# Designing a minibinder against an N-acetyltransferase domain-containing protein

The target was an N-acetyltransferase domain-containing protein, possibly represented here by a single domain. The site combined its N-terminal strand, a neighbouring strand and loop, and one face of a helix.

Target sequence: MIVTEFDREDPALKVQLADLLEQTWPEAYGGQGAKEVDQLLQKDRIAIVALADDELIGFVGAIPQYDKTGWELHPLVVRDSHRRQRIGARLMTFVEDEIASRGGLVVYLGADDDHQQTSLSQLDGFQDPLQALKEIKNLNHHPFEFYEKQGYQVVGMIPDASGWQKPDILMAKRVAEYPDELKQPEK

Starting minibinder: MERVKRLIKLKELSEEDVEELAELMREIREKYPDDEDAKKYLRENLSPIEIEALSEKFRQANREVVKFGLPEEAGEILFEIYEIVLKVIKESR

Predicted complex (target, then binder):
Amino acid sequence: MIVTEFDREDPALKVQLADLLEQTWPEAYGGQGAKEVDQLLQKDRIAIVALADDELIGFVGAIPQYDKTGWELHPLVVRDSHRRQRIGARLMTFVEDEIASRGGLVVYLGADDDHQQTSLSQLDGFQDPLQALKEIKNLNHHPFEFYEKQGYQVVGMIPDASGWQKPDILMAKRVAEYPDELKQPEK
Amino acid sequence: MERVKRLIKLKELSEEDVEELAELMREIREKYPDDEDAKKYLRENLSPIEIEALSEKFRQANREVVKFGLPEEAGEILFEIYEIVLKVIKESR
């Protein structure tokens, strides 16, 4: 496989990405994959592709935020037929290095739990969110443990973000050293 | 390792340069199949500045593998050593 920048002038890759998004998340992108691809390929965003021969088998995008010191990872998608081949890990490696090379310091993401896959979907997240986060359990193949293996930490949640007991699980990783001269107290 | 040092100084990589880089990385991996041994070899033969330049060259080379239509095996070995280079960078901090 090859992991590289998405060729934004390749219409066949755009079609493949649109199809992958629609196949992976039909509720979110059914009939709207091409429109989402246009957003993912905006000039200021990072777009990374994994290819097997000429087939798109994975994609990761990143959105500059916080005056470009923080970057939102969105989305990470791997074709079902190619899961468990370290494609996700290689995409994450490349995008994090690219972010760091652009002066990015932190990468963060929201991993929604829309299908009762974690302990965080089994409680009232507003009651004691910090304790719930400390005791987070993966009940049914939620991706937060994949991101933990990539060096991300669970840093919070937004209870009920996608509906009743459908929290957004917030994760982050430092991808570059903050320069020592900038670690000074406020004047 | 002198050929690696020459390649990392180039502003742009030709098809032959990318093929040479991939072959050199294959030779390193054949000689050092264990990641810790490969990291030690890189650390002992390249300065920190050269190691960071090599990581930049790998990002460039992966794009060029697609552009030049090189075999996927070239992209595979380039990425494998790239991962090791990134670990060396992180561990030197």

All structures and outcomes here were predicted by computation, and none was tested in the laboratory.

The site offered hydrophobic side chains, including target Ile2, Val3, Leu51 and Phe94, among the charges of target Glu5, Asp53, Arg90, Asp97 and Glu98. The binder met it with its fourth and fifth helices. Each variant was made from, and compared with, the best design so far, called the reference. Residues below belong to the binder unless assigned to the target.

Variant 1. With Val65→Glu + Glu72→Leu in place, the target was predicted to be engaged far worse than by the reference. No reliable binding arrangement emerged. Val65 had rested against target Ile2, while Glu72 had hydrogen-bonded to the backbone of target Met1 and Asp53. Leucine cannot make those bonds, and glutamate probably suited the hydrophobic contact poorly.

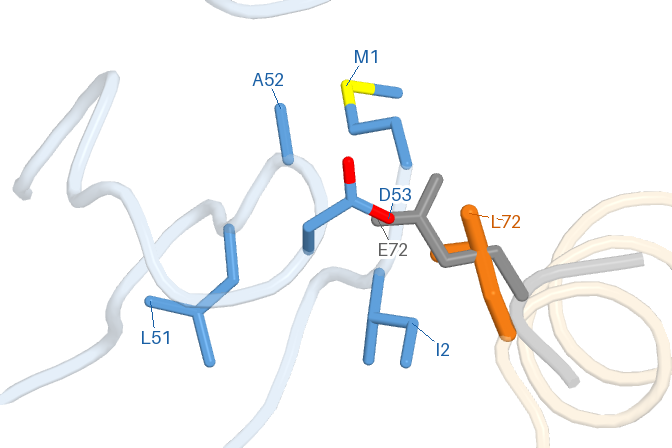
Glu72→Leu near target Met1, Ile2 and Asp53, with the old side chain gray, the new one orange and target residues blue. Throughout, dashed lines are the polar contacts of just the one model drawn; the discussion ignores those that don't recur across predictions.

Variant 2. Following Arg59→Leu + Asn62→Thr, the target was expected to be bound far more weakly than by the reference. Arg59, on the fourth helix, had lain against target Phe94 and formed salt bridges with target Asp97 and Glu98, whereas Asn62 had only grazed the site. The binder could no longer be placed confidently, plausibly because leucine offered those acids no charge.

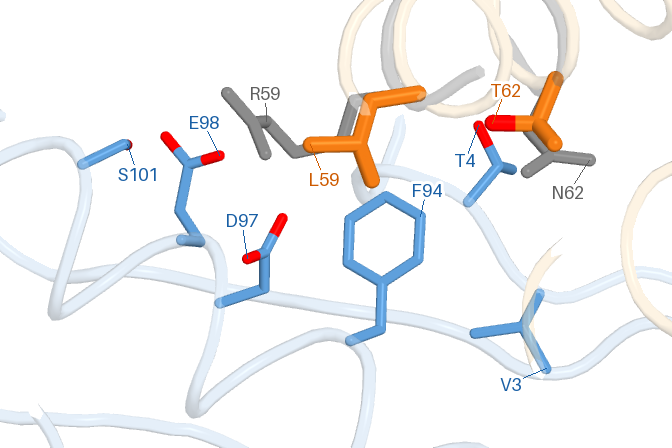
Arg59→Leu + Asn62→Thr near target Phe94, Asp97 and Glu98.

Variant 3. For Glu72→Arg + Phe79→Gly, the computed verdict was strongly detrimental. Phe79, on the fifth helix, had nestled among target Val3, Arg90, Thr93 and Phe94. Glycine removed that ring and tends to loosen helices, while arginine reversed the charge at position 72. Either could explain why no convincing complex formed.

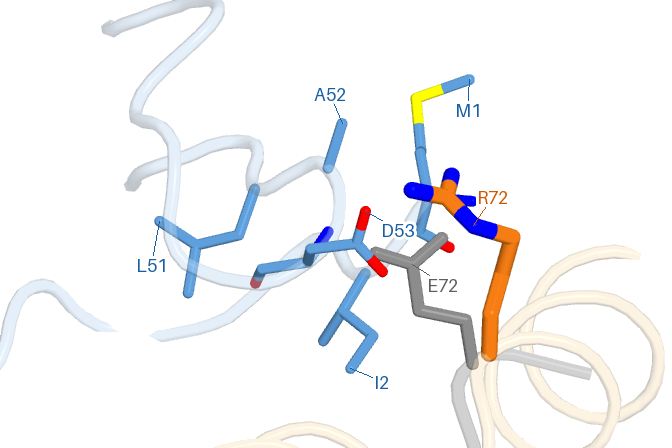
Glu72→Arg, overlaid on the earlier pose, near target Met1, Ile2 and Asp53.

Variant 4. The predicted affinity conferred by Arg59→Ala + Arg63→Glu trailed far behind that of the reference. Arg63 had made a backbone hydrogen bond to target Thr4 and a salt bridge with target Glu5. The new placement was uncertain, but removing two positive charges and adding a negative one probably clashed with this acidic surface.

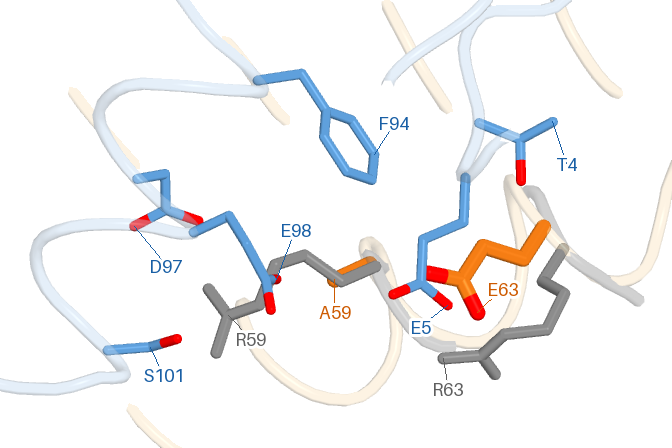
Arg59→Ala + Arg63→Glu, overlaid on the earlier pose, near target Glu5, Asp97 and Glu98.

Variant 5. With Arg63→Glu + Lys90→Ile in place, modelled engagement was far poorer than the reference's, with no dependable docking. Lys90 had sat near target Lys173, so isoleucine might have eased a repulsion. Any such benefit was apparently outweighed, perhaps by the new glutamate facing target Glu5.

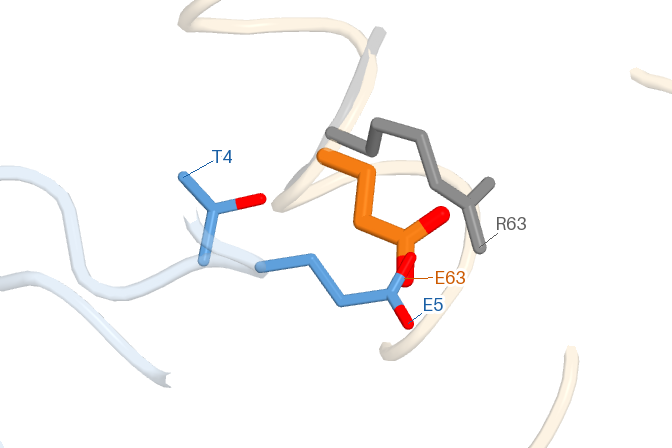
Arg63→Glu, overlaid on the earlier pose, near target Thr4 and Glu5.

Variant 6. Following Asn62→Tyr + Phe79→Ile, binding was predicted to be far worse than with the reference. The model settled on no clear complex. Tyrosine may have been too bulky beside the target's N-terminal strand, and branched isoleucine, though hydrophobic, may have filled the space of the flat Phe79 ring poorly.

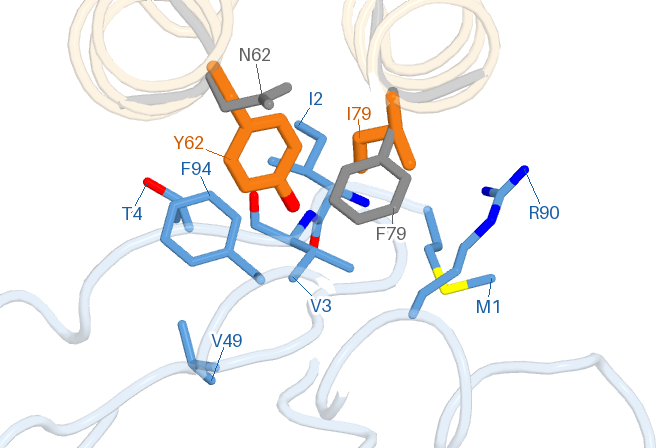
Asn62→Tyr + Phe79→Ile, overlaid on the earlier pose, near target Val3, Arg90 and Phe94.

Variant 7. The computed verdict on Val65→Ala + Glu72→Leu was detrimental. Ala65 hardly reached target Ile2, and Leu72 leaned on target Met1, Ala52 and Asp53 without the former hydrogen bonds. This variant differed from variant 1 only at position 65, so its milder loss suggested that alanine was better tolerated there than glutamate.

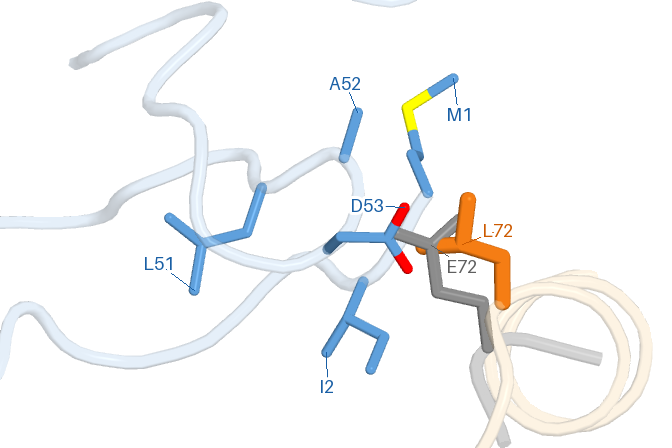
Glu72→Leu near target Met1, Ala52 and Asp53.

Variant 8. The predicted affinity conferred by Asn62→Leu + Gly69→Asn far exceeded that of the reference. Where Asn62 had only brushed the target, Leu62 packed against target Phe94, a natural partner for a nonpolar side chain. Position 69, in a loop, made no lasting contact before or after. Leucine offered the likelier explanation, but neither substitution was tried alone. Both were carried forward in the new reference.

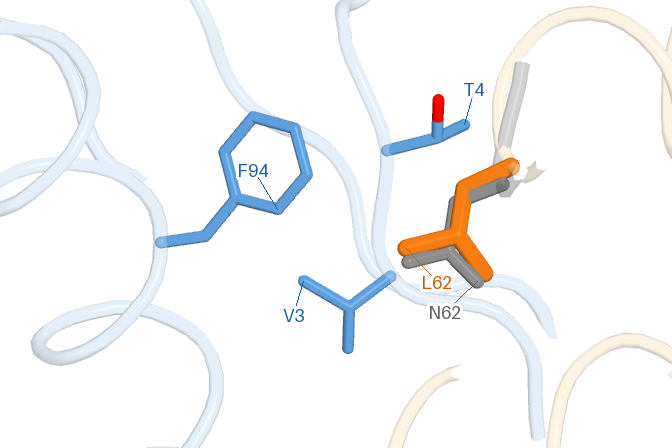
Asn62→Leu near target Val3, Thr4 and Phe94.

Variant 9. With Arg59→His + Phe79→Glu in place, the target was predicted to be engaged far worse than by the new reference. No trustworthy arrangement was found. Histidine, shorter and mostly neutral, probably could not sustain the salt bridges to target Asp97 and Glu98, and glutamate would have brought charge against target Val3 and Phe94.

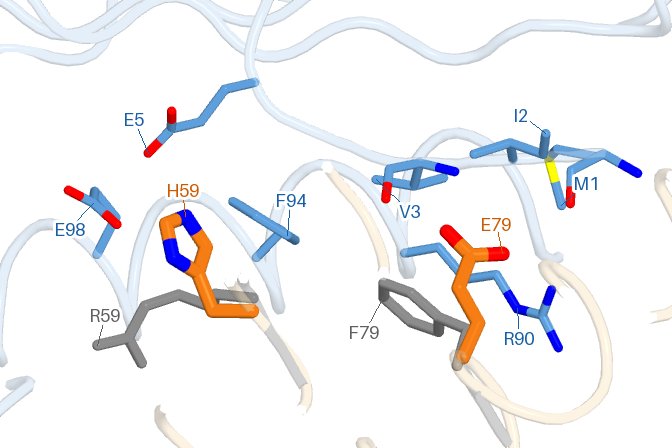
Arg59→His + Phe79→Glu, overlaid on the earlier pose, near target Val3, Phe94 and Glu98.

Variant 10. Following Arg59→Asn + Glu83→Tyr, expected binding fell far below the reference's. The salt bridges of Arg59 disappeared, as did that between Glu83 and target Arg86. The binder docked differently, with Asn59 skimming target Pro11 and Tyr83 lying against target Val15, Ala18 and their neighbours while hydrogen-bonding to target Asp19. These new contacts evidently did not make up for the old ones.

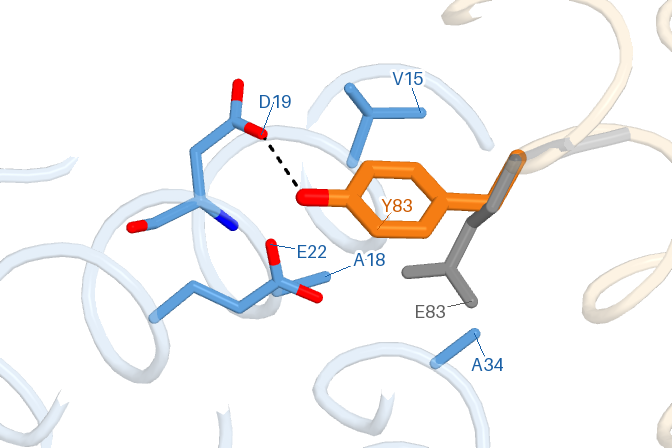
Glu83→Tyr near target Val15, Ala18 and Asp19, with the old binder overlaid on the new pose.

Variant 11. For Arg59→Val + Phe79→Tyr, the modelled verdict was strongly detrimental, and the binder's position was unresolved. Valine could not pair with the target's acids. Tyrosine kept the ring at position 79 but added a hydroxyl that may have been costly to bury. Because Arg59 was lost too, tolerance for tyrosine remained unknown.

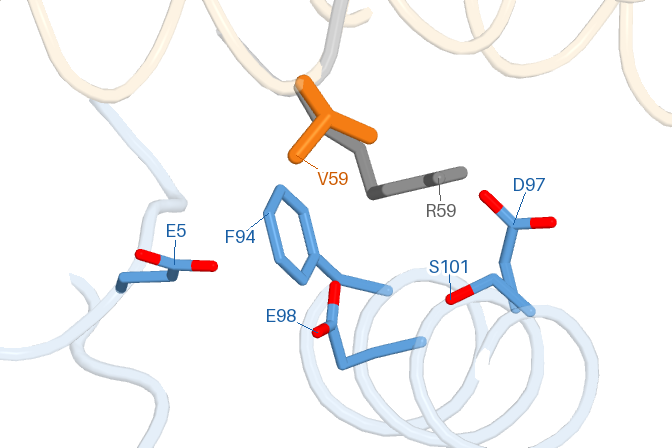
Arg59→Val, overlaid on the earlier pose, near target Phe94, Asp97 and Glu98.

Variant 12. The computed affinity conferred by Glu76→Asn + Phe79→Glu fell far short of the reference's. Glu76 had hydrogen-bonded to the backbone of target Met1 and formed a salt bridge with target Arg90. Losing that charge pair, the aromatic packing at position 79, or both probably accounted for the lack of a credible complex.

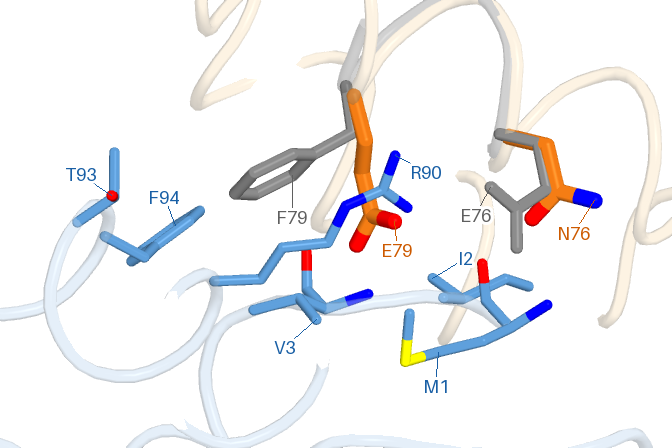
Glu76→Asn + Phe79→Glu, overlaid on the earlier pose, near target Met1, Arg90 and Phe94.

Variant 13. With Glu72→Trp + Glu80→Arg in place, predicted engagement was far weaker than the reference's. Trp72 made only glancing contact with target Met1, and the hydrogen bonds from both positions 72 and 76 to the target backbone were lost. Glu80 had had no steady partner, but Arg80 lay near target Arg86, probably adding repulsion.

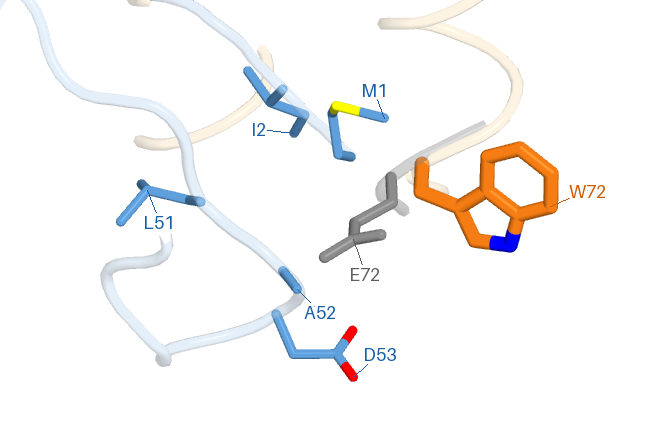
Glu72→Trp near target Met1, Ile2 and Asp53.

Variant 14. Following Glu72→Met + Glu76→Tyr, the target was expected to be bound far less well than by the reference. Both new side chains, and Phe79, touched target Ile2, and Tyr76 hydrogen-bonded to target Asp53. However, the hydrogen bonds to target Met1 and the salt bridge to target Arg90 vanished. Leu62 also lost its packing against target Phe94, as did Val65 and Val66 against target Ile2, suggesting that the fourth helix had been unseated.

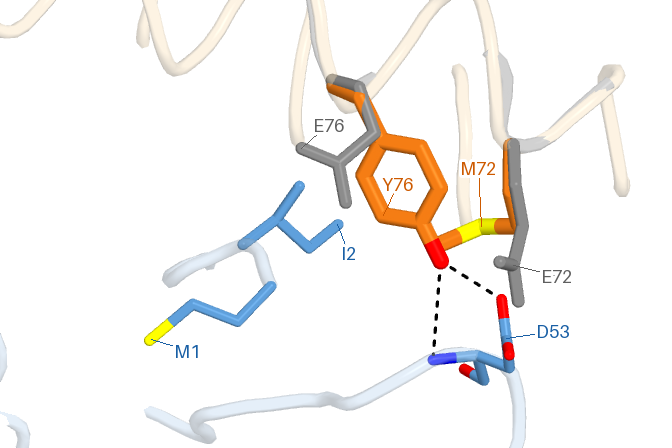
Glu72→Met + Glu76→Tyr near target Met1, Ile2 and Asp53, with the old binder overlaid on the new pose.

Variant 15. The predicted verdict on Glu72→Arg + Glu80→Lys was strongly detrimental, and no well-defined complex emerged. Glu72 had sat near the like charge of target Asp53, yet reversing its charge brought no evident reward. Its hydrogen bonds may have mattered more than that repulsion, and Lys80 may also have been repelled by target Arg86.

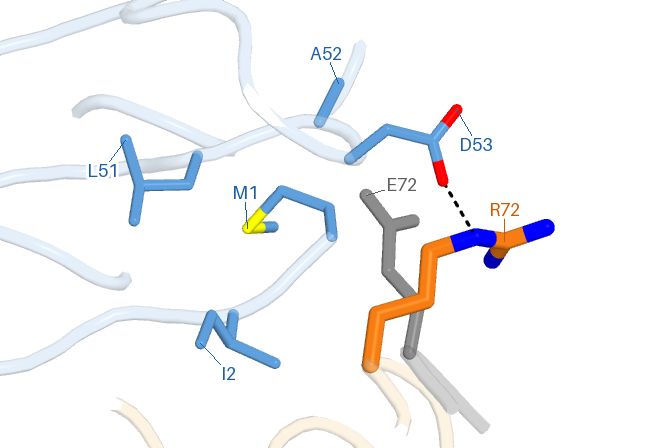
Glu72→Arg near target Met1, Ala52 and Asp53.

Variant 16. The modelled affinity conferred by Glu76→Pro + Tyr82→Gln trailed the reference's by a wide margin. Tyr82 had packed against target Phe94 and Asp97 and hydrogen-bonded to the latter. Glutamine lacked its ring, while proline removed the partner of target Arg90 and probably distorted the fifth helix. The binder could not be positioned reliably.

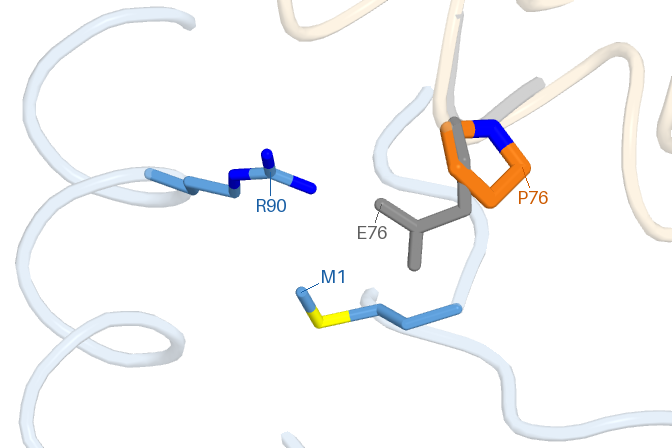
Glu76→Pro, overlaid on the earlier pose, near target Met1 and Arg90.

Variant 17. With Ser55→Lys + Gly75→Ala in place, the target was predicted to be engaged better than by the reference. Ser55, on the fourth helix, had made no persistent contact, whereas Lys55 formed a salt bridge with target Asp97 and a hydrogen bond with target Ser101. Ala75 set a methyl group against target Ile2, which glycine had scarcely reached, and may have steadied the fifth helix. Either could have contributed, and both were kept.

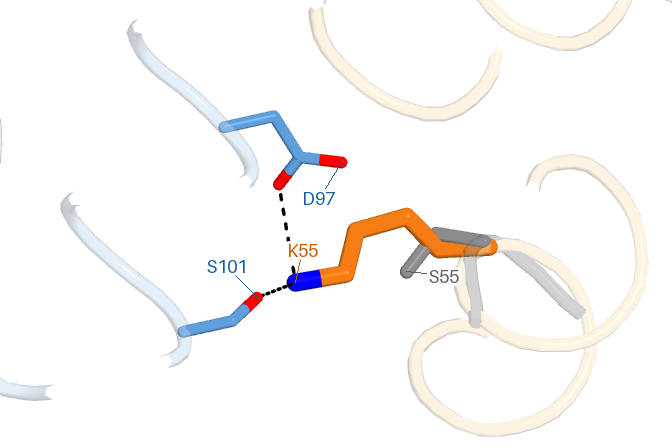
Ser55→Lys near target Asp97 and Ser101.

The best design overall was variant 17, which carried Ser55→Lys + Asn62→Leu + Gly69→Asn + Gly75→Ala. Its interface was modelled confidently, and it was predicted to bind far better than the starting design.

Final minibinder: MERVKRLIKLKELSEEDVEELAELMREIREKYPDDEDAKKYLRENLSPIEIEALKEKFRQALREVVKFNLPEEAAEILFEIYEIVLKVIKESR

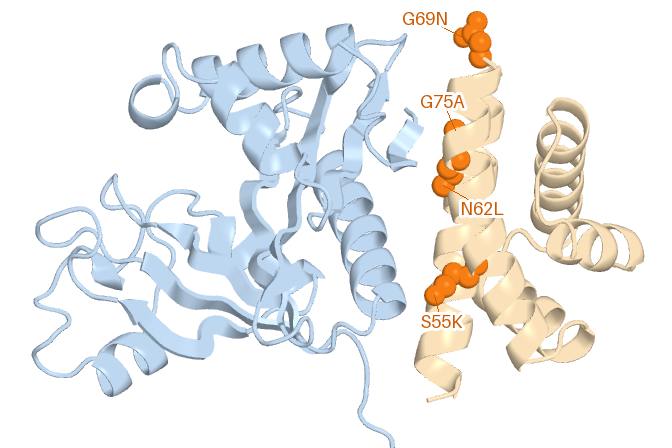
The whole final complex, with the target pale blue, the binder pale orange and side chains that differ from the start as orange spheres.

The predictions favored a binder with a hydrophobic centre and matched charges around it. Aromatic Phe79 and Tyr82 covered the area around target Phe94, Leu86 rested on target Asp97, and the small nonpolar Val66 and Ala75 met target Ile2. Leucine at position 62, together with Asn69, accompanied the largest predicted gain, although neither was among the final model's steady contacts.

Long, positive side chains were favored at positions 55, 59 and 63, facing target Asp97, Glu98 and Glu5. Glutamates were favored at positions 72 and 76, where both hydrogen-bonded to the backbone of target Met1 and Glu76 paired with target Arg90.

The predictions disfavored variants that replaced Arg59, Glu72, Glu76, Phe79 or Tyr82, put an acid at position 63 or 65, or put a positive charge at position 80. Because substitutions came in pairs, these warnings about single positions remained inferences. Both predicted gains kept the established anchors and changed positions that had made little or no contact with the target.